User: The target is the divalent-cation tolerance protein CutA from Methanomethylovorans.

Target sequence: MIIIVHTTTANMDEAKSIANVLVKKGFAACVNMHPITSVYKWKGNVEEEGEVELSIKTTSEMLEKVKNTVNSMHSYELPALIWWPVDGEDKYAQWIIECVRKK

Starting minibinder: GEKLRKLRILLEALKEAKRRILGLFSEDESMLVVSMRVGDYDVIVVSIKSDGIAKIYVVVEDPDGEILAVKVELKNFDEAIEEYERLVEEEEEQ

This is the structural model for those sequences.
């Protein structure tokens, strides 16, 4: 099952570090990184921050590895970690499956 | 037991990362990713140079698949090693 895992980091350096570990370990096939502006409520205040969004292409089998990596490397007290299943063009979905570890 | 083992792994990974990073300079490189083995553990070192400061992640996968990470700045490698040496000693005394 192909999934997208979404998380954010404080800056591009952190995002690149996480993305490279995920891909090199075979926990993800691809990670897209996008500078974003976030508005959110935190401890009673509305905050606006520049962040980096990570869109992680992987399999449901790798979800726990991805979560463990993000949680271990993240600078945030409560990093965003949400995911959803996706359909992909057959050849692309197969490429994702072949790129990641089987276990 | 388990806490002591994790601390020892991270300490050894930090020492090896320091040896590797101090020997690595590239005019083309703002980022370096190095894979290594420390004992039976797989270690990835990611070094990112920004604003004249290298930020380094030392990332260890233990035999159970758990990921452990330490972030240091290059100028603080010795401080991180000393801190982990102290943490190991404290845990050994229990």
């Amino acid at each position: 099952m192909i999934i997208i895992v979404h998380t954010t980091t404080a800056n591009m350096d952190e995002a690149k570090s996480i993305a490279n570990v995920l891909v090199k370990k075979g926990f993800a096939a691809c990670v897209n990184m996008h500078p974003i502006t976030s508005v959110y409520k935190w401890k009673g205040n509305v905050e606006e921050e520049g962040e980096v969004e990570l869109s992680i292409k992987t399999t449901s089998e790798m979800l726990e590895k991805v979560k463990n990596t993000v949680n271990s490397m993240h600078s945030y007290e409560l990093p965003a970690l949400i995911w959803w299943p996706v359909d992909g063009e057959d050849k692309y979905a197969q490429w994702i499956i072949e790129c990641v570890r089987k276990k | 037991g388990e806490k002591l083992r994790k601390l020892r792994i991270l300490l050894e990974a930090l020492k090896e990362a320091k040896r590797r990073i101090l020997g690595l300079f590239s005019e083309d490189e703002s980022m370096l990713v190095v894979s290594m083995r420390v004992g039976d553990y797989d270690v990835i070192v990611v070094s990112i140079k920004s604003d004249g400061i290298a930020k380094i992640y030392v990332v260890v996968e233990d035999p159970d698949g758990e990921i452990l990470a330490v972030k240091v700045e290059l100028k603080n490698f010795d401080e991180a090693i000393e801190e982990y040496e102290r943490l190991v000693e404290e845990e050994e005394e229990q």

All structures and binding outcomes here are predictions, with no experiments behind them.

Does changing the binder's I to A at position 44 and E to D at position 61 hurt or help binding?

Expert: It hurts predicted binding badly, so the starting design stays the parent. There, I44 on strand 2 rests against target V21, K24 and K25, while E61 on strand 3 forms salt bridges with target K25, K65 and R101. The new design cannot be placed reliably on the target, perhaps because the shorter side chains fail to reach those partners.

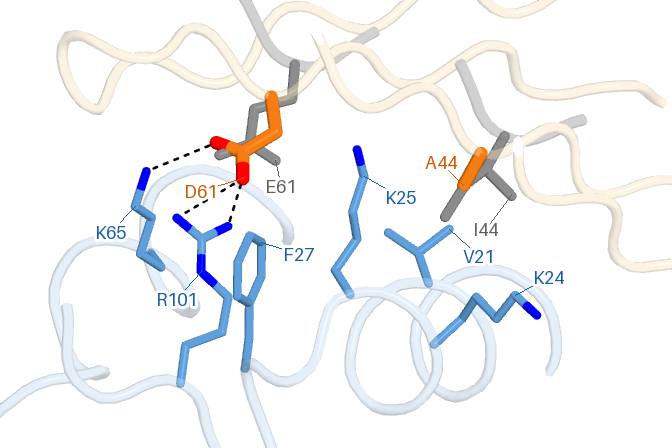
I to A at position 44 and E to D at position 61 near target V21, K25 and R101, with old side chains gray, new ones orange and target residues blue. Dashes in these pictures mark polar contacts in a single prediction; the text follows the consensus of the predictions, so the two can differ.

User: Is M to I at position 31 with E to Y at position 61 an upgrade over the parent?

Expert: No, it's a large predicted downgrade. M31 on strand 1 lies against target K16 and N20, and tyrosine at 61 removes the charge that pairs with three basic target residues. No dependable complex emerges, and either substitution could be responsible.

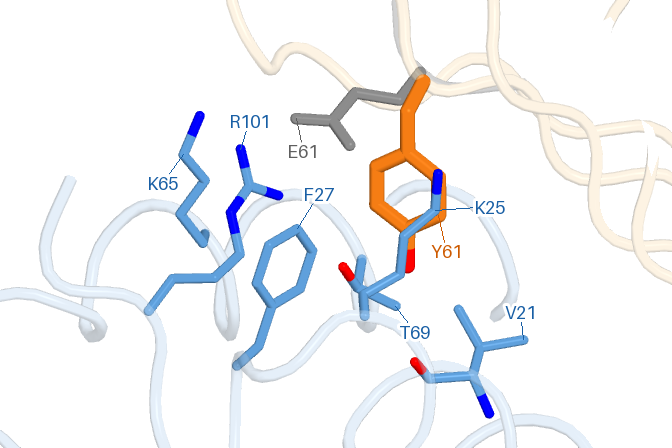
E to Y at position 61, laid onto the parent's pose, near target K25, K65 and R101.

User: Do E to D at position 66 and I to F at position 67 weaken binding?

Expert: Yes, predicted binding falls sharply. On strand 4, E66 only grazes target N68, but I67 nestles against target F27, N68 and T69 and makes a backbone hydrogen bond to target S72. A rigid ring may fit poorly there, though the new design's placement is too uncertain to tell.

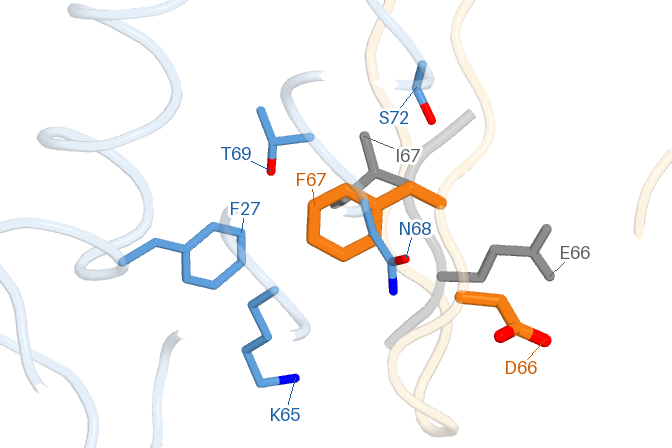
E to D at position 66 and I to F at position 67 near target F27, N68 and S72.

User: Do I to Y at position 44 and G to D at position 65 make a better binder?

Expert: No, a far worse one in the prediction, with no convincing bound arrangement. Tyrosine may crowd target V21, K24 and K25. G65 on strand 4 merely brushes target K65 and N68, but replacing glycine could also strain the backbone.

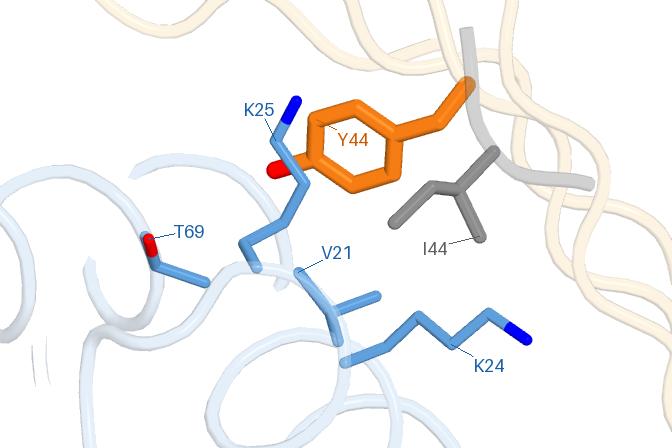
I to Y at position 44 near target V21, K24 and K25.

User: How do I to R at position 48 and E to D at position 61 affect binding strength?

Expert: Predicted strength decreases greatly, and the binding mode becomes uncertain. I48 on strand 2 lies against target D13 and S17. Arginine might pair with that aspartate, but it sacrifices a compact hydrophobic side chain, and the acid at 61 is again shortened.

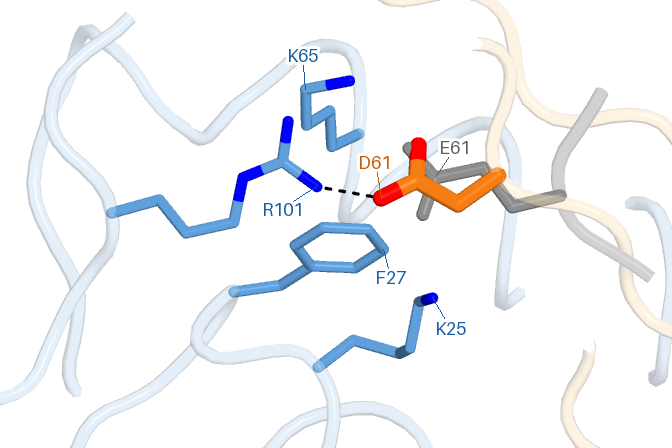
E to D at position 61 near target K25, K65 and R101.

User: Do M to Y at position 31 and E to H at position 61 help or hurt?

Expert: They are predicted to hurt severely, leaving no trustworthy complex. A bulky ring replaces the flexible methionine beside target K16 and N20, and mostly neutral histidine is unlikely to sustain the salt bridges of E61.

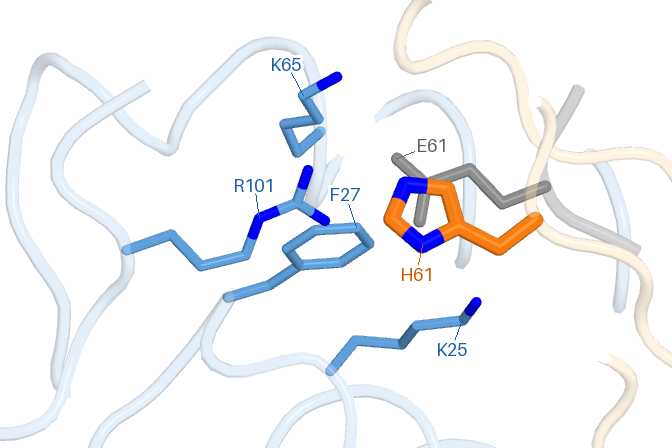
E to H at position 61, laid onto the parent's pose, near target K25, K65 and R101.

User: Is M to L at position 31 with I to V at position 44 an upgrade?

Expert: Yes, it's a predicted upgrade and becomes the parent. Both side chains actually touch less: L31 only skims target N20, and V44 keeps target K24 and K25 but loses V21. Elsewhere, binder D42 gains a backbone hydrogen bond to target K25, binder I48 reaches target K16, and binder S50 hydrogen bonds to target D13. The pair may let strand 2 settle more favorably.

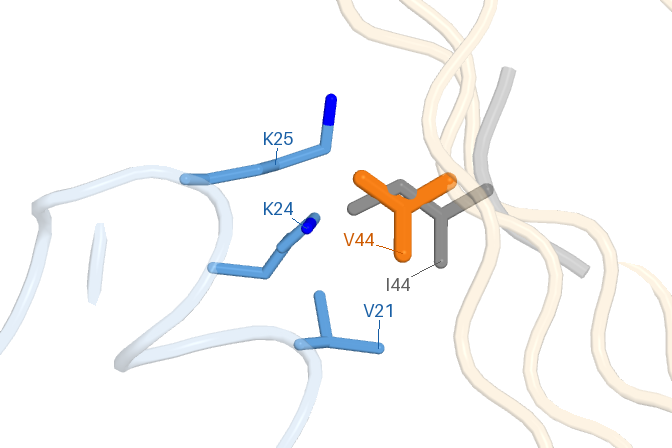
I to V at position 44 near target V21, K24 and K25.

User: Do L to S at position 32 and Y to N at position 41 weaken binding?

Expert: No, they strengthen predicted binding, and both carry forward. Neither position, on strands 1 and 2 respectively, touches the target consistently before or after, so contacts don't explain the gain.

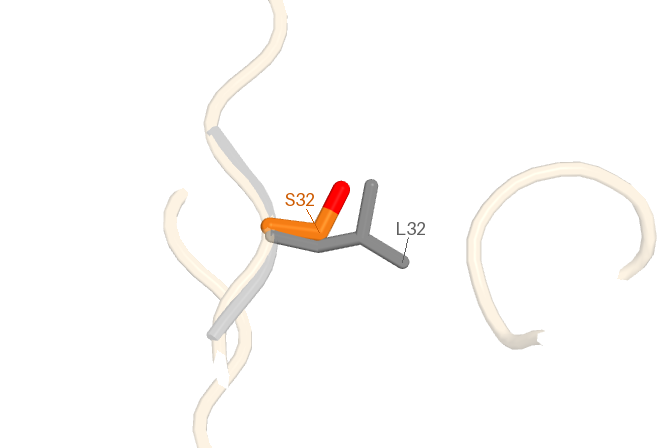
L to S at position 32, with no target residue close enough to draw.

User: Do A to V at position 17 and I to R at position 48 make a better binder?

Expert: No, the modelled binder is much worse and has no well-defined position on the target. Binder A17, on helix 1, makes no lasting target contact. Suspicion therefore falls on arginine disrupting the fit of I48 against target D13 and S17, although it isn't tested alone.

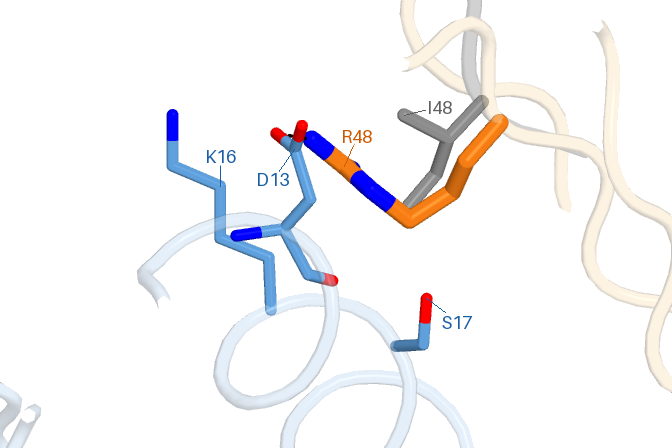
I to R at position 48 near target D13, K16 and S17.

User: What is the impact of S to Y at position 35 and V to W at position 44?

Expert: Computed binding strength drops steeply. In the parent, S35 on strand 1 grazes target K24, and V44 sits against target K24 and K25. Two large aromatics may overcrowd this spot, but there is no reliable structure to confirm it.

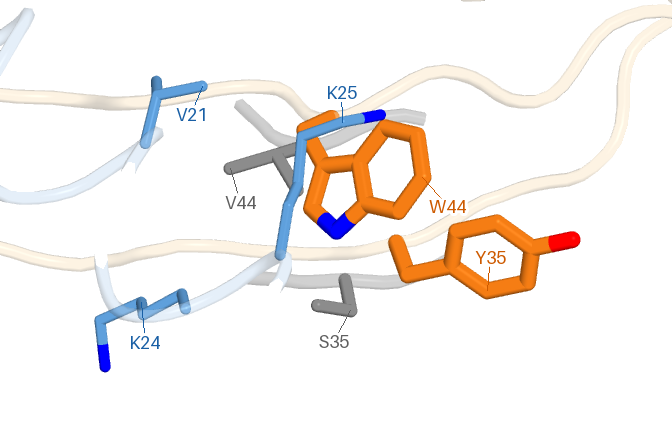
S to Y at position 35 and V to W at position 44 near target V21, K24 and K25.

User: Do L to H at position 31 and I to S at position 67 hurt or help?

Expert: They hurt predicted binding greatly, and no clear binding mode remains. L31 has just a glancing contact with target N20, whereas I67 presses against target F27 and N68. Serine could still offer the backbone hydrogen bond to target S72, so lost hydrophobic packing is a plausible cause.

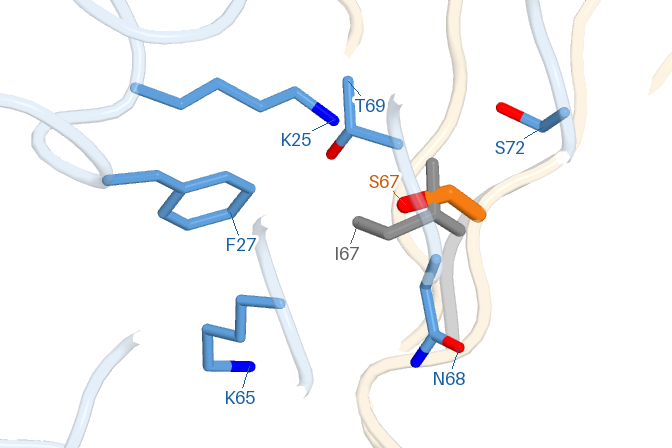
I to S at position 67 near target F27, N68 and S72.

User: Is S to D at position 35 with V to F at position 59 an upgrade?

Expert: Yes, the prediction makes it an upgrade and the new parent. D35 now rests against target K24, placing an acid by a lysine. On strand 3, V59 touches target V21 and M73, while F59 keeps V21 and trades M73 for K25, F27 and T69. Binder D42 also exchanges its backbone hydrogen bond to target K25 for a salt bridge. Broader packing and charge matching may both contribute.

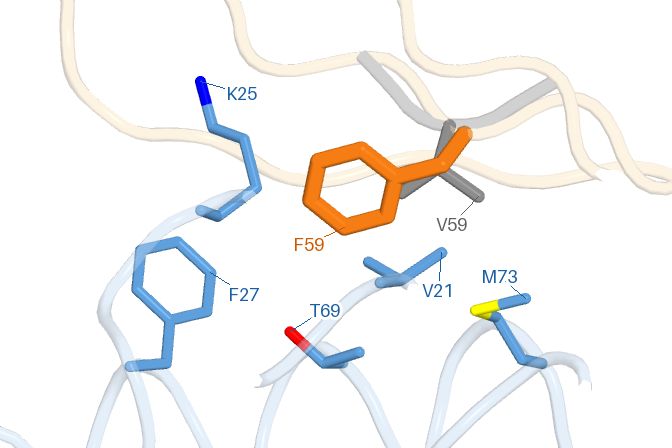
V to F at position 59 near target V21, K25, F27 and T69.

User: Do D to S at position 35 and D to E at position 42 weaken binding?

Expert: Yes, predicted binding weakens, so the parent stays. E42 on strand 2 preserves the salt bridge to target K25, but S35 hardly reaches target K24. That suggests D35 is useful, though the longer acid at 42 may have its own cost.

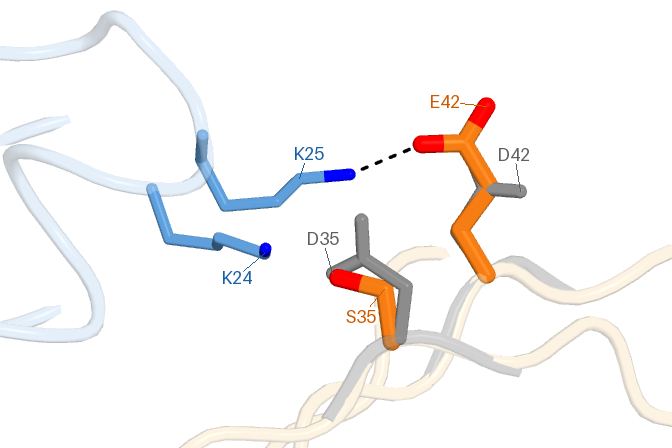
D to S at position 35 and D to E at position 42 near target K24 and K25.

User: Do A to V at position 17 and L to K at position 24 make a better binder?

Expert: Yes, they do in the prediction, and this design becomes the parent. Both sit on the binder's helix 1, without steady target contact in either design. Binder V44 regains target V21, so the effect may be indirect, but the contacts don't reveal how.

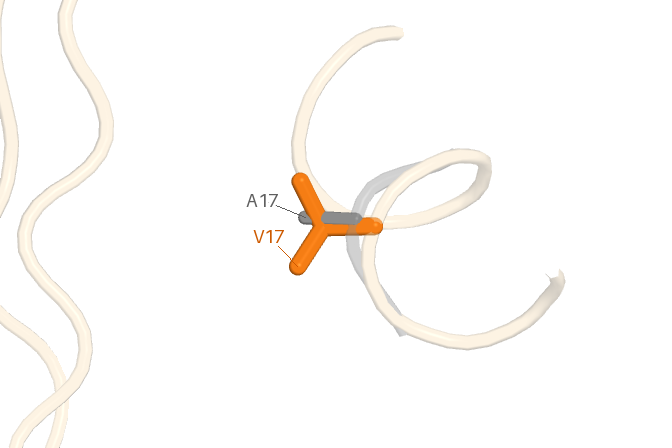
A to V at position 17, with no target residue close enough to draw.

User: How do V to M at position 44 and Y to H at position 57 change binding strength?

Expert: Expected strength decreases greatly. M44 retains target V21, K24 and K25, and H57 on strand 3 meets target S17 and M73 as tyrosine does. Binder F59 even gains target M73. However, binder D35 loses target K24 and binder D42 loses its salt bridge to target K25, perhaps because the sheet shifts.

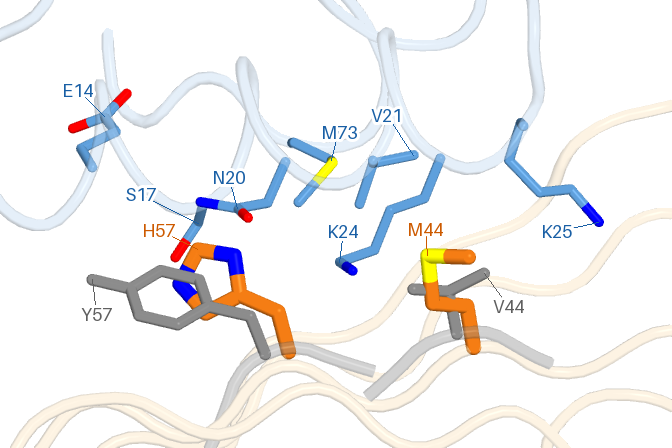
V to M at position 44 and Y to H at position 57 near target S17, V21, K24, K25 and M73.

User: Do F to Y at position 59 and A to M at position 69 help or hurt?

Expert: They hurt considerably in the model. Y59 hydrogen bonds to target T69 and reaches target M73 but leaves target F27. M69 on strand 4 adds target M73 to alanine's contact with target S72. Meanwhile binder V44, Y57 and E61 lose packing against target V21, M73 and K25, respectively. The added bulk seems to unsettle its neighbors.

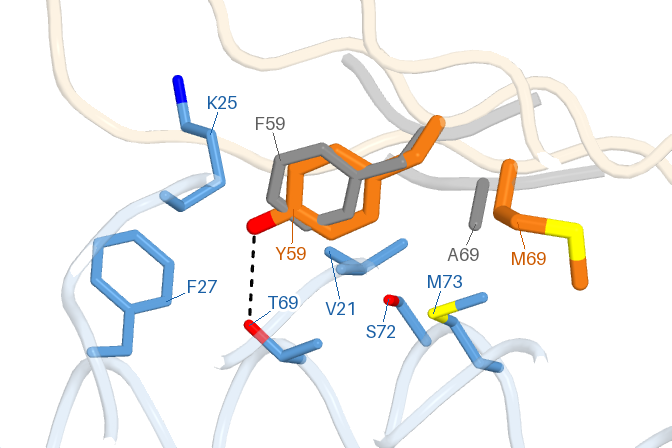
F to Y at position 59 and A to M at position 69 near target F27, T69, S72 and M73.

User: Is Y to N at position 57 with F to M at position 59 an upgrade?

Expert: No, it's a major predicted downgrade. N57 keeps target S17 and M73 and adds a hydrogen bond to S17, while M59 trades target F27 and T69 for M73. Binder I67 picks up target T69, but binder V44 loses target V21 and binder K55 loses its salt bridge to target D13. The two rings may support the surrounding contacts better.

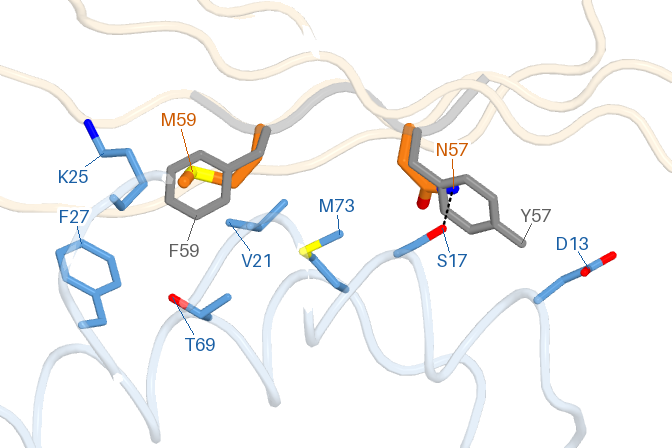
Y to N at position 57 and F to M at position 59 near target D13, S17, F27 and M73.

User: Do Y to I at position 57 and E to Q at position 61 weaken binding?

Expert: Yes, predicted binding is far weaker, with no credible placement. Isoleucine removes the ring lying against target S17 and M73. Glutamine keeps glutamate's length but cannot form salt bridges with target K25, K65 and R101. Either loss could matter.

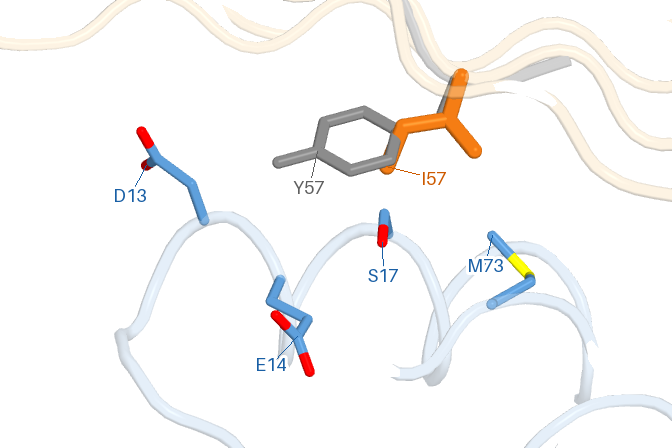
Y to I at position 57, laid onto the parent's pose, near target S17 and M73.

User: Which design is best overall, and what does this target want from a binder?

Expert: The current parent is best, with a confidently modelled interface and far better predicted binding than the start. It carries V17, K24, L31, S32, D35, N41, V44 and F59.

Final sequence: GEKLRKLRILLEALKEVKRRILGKFSEDESLSVVDMRVGDNDVVVVSIKSDGIAKIYVFVEDPDGEILAVKVELKNFDEAIEEYERLVEEEEEQ

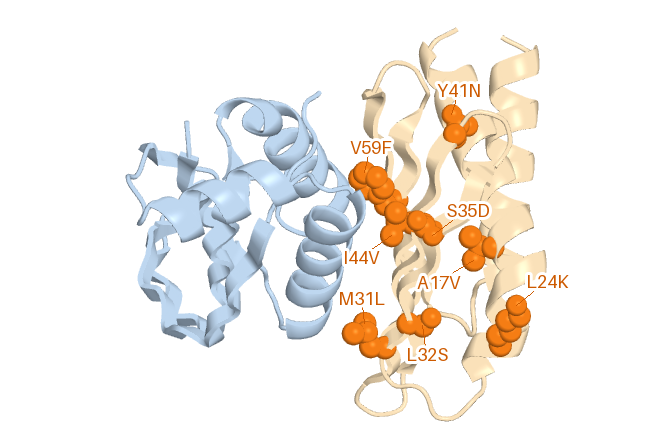
The final complex, with the target pale blue, the binder pale orange and side chains that differ from the start as orange spheres.

The predictions favor a sheet with a fitted hydrophobic center: compact V44 against target V21, K24 and K25, aromatic Y57 against target S17 and M73, and F59 reaching target F27 and T69. Branched V33, V46, I48 and I67 and small A69 complete that face, while the backbones of binder G65 and I67 hydrogen bond to target K65 and S72.

Around it, they favor complementary charges and polar groups: D35 beside target K24, D42 paired with target K25, E61 bridging target K25, K65 and R101, and S50 and K55 meeting target D13.

They disfavor designs that replace E61, Y57 or I67, put arginine at 48, put alanine or a large side chain at 44, or exchange F59 for tyrosine or methionine, even when a new hydrogen bond appears. Because the substitutions come in pairs, each of these single-position preferences remains an inference.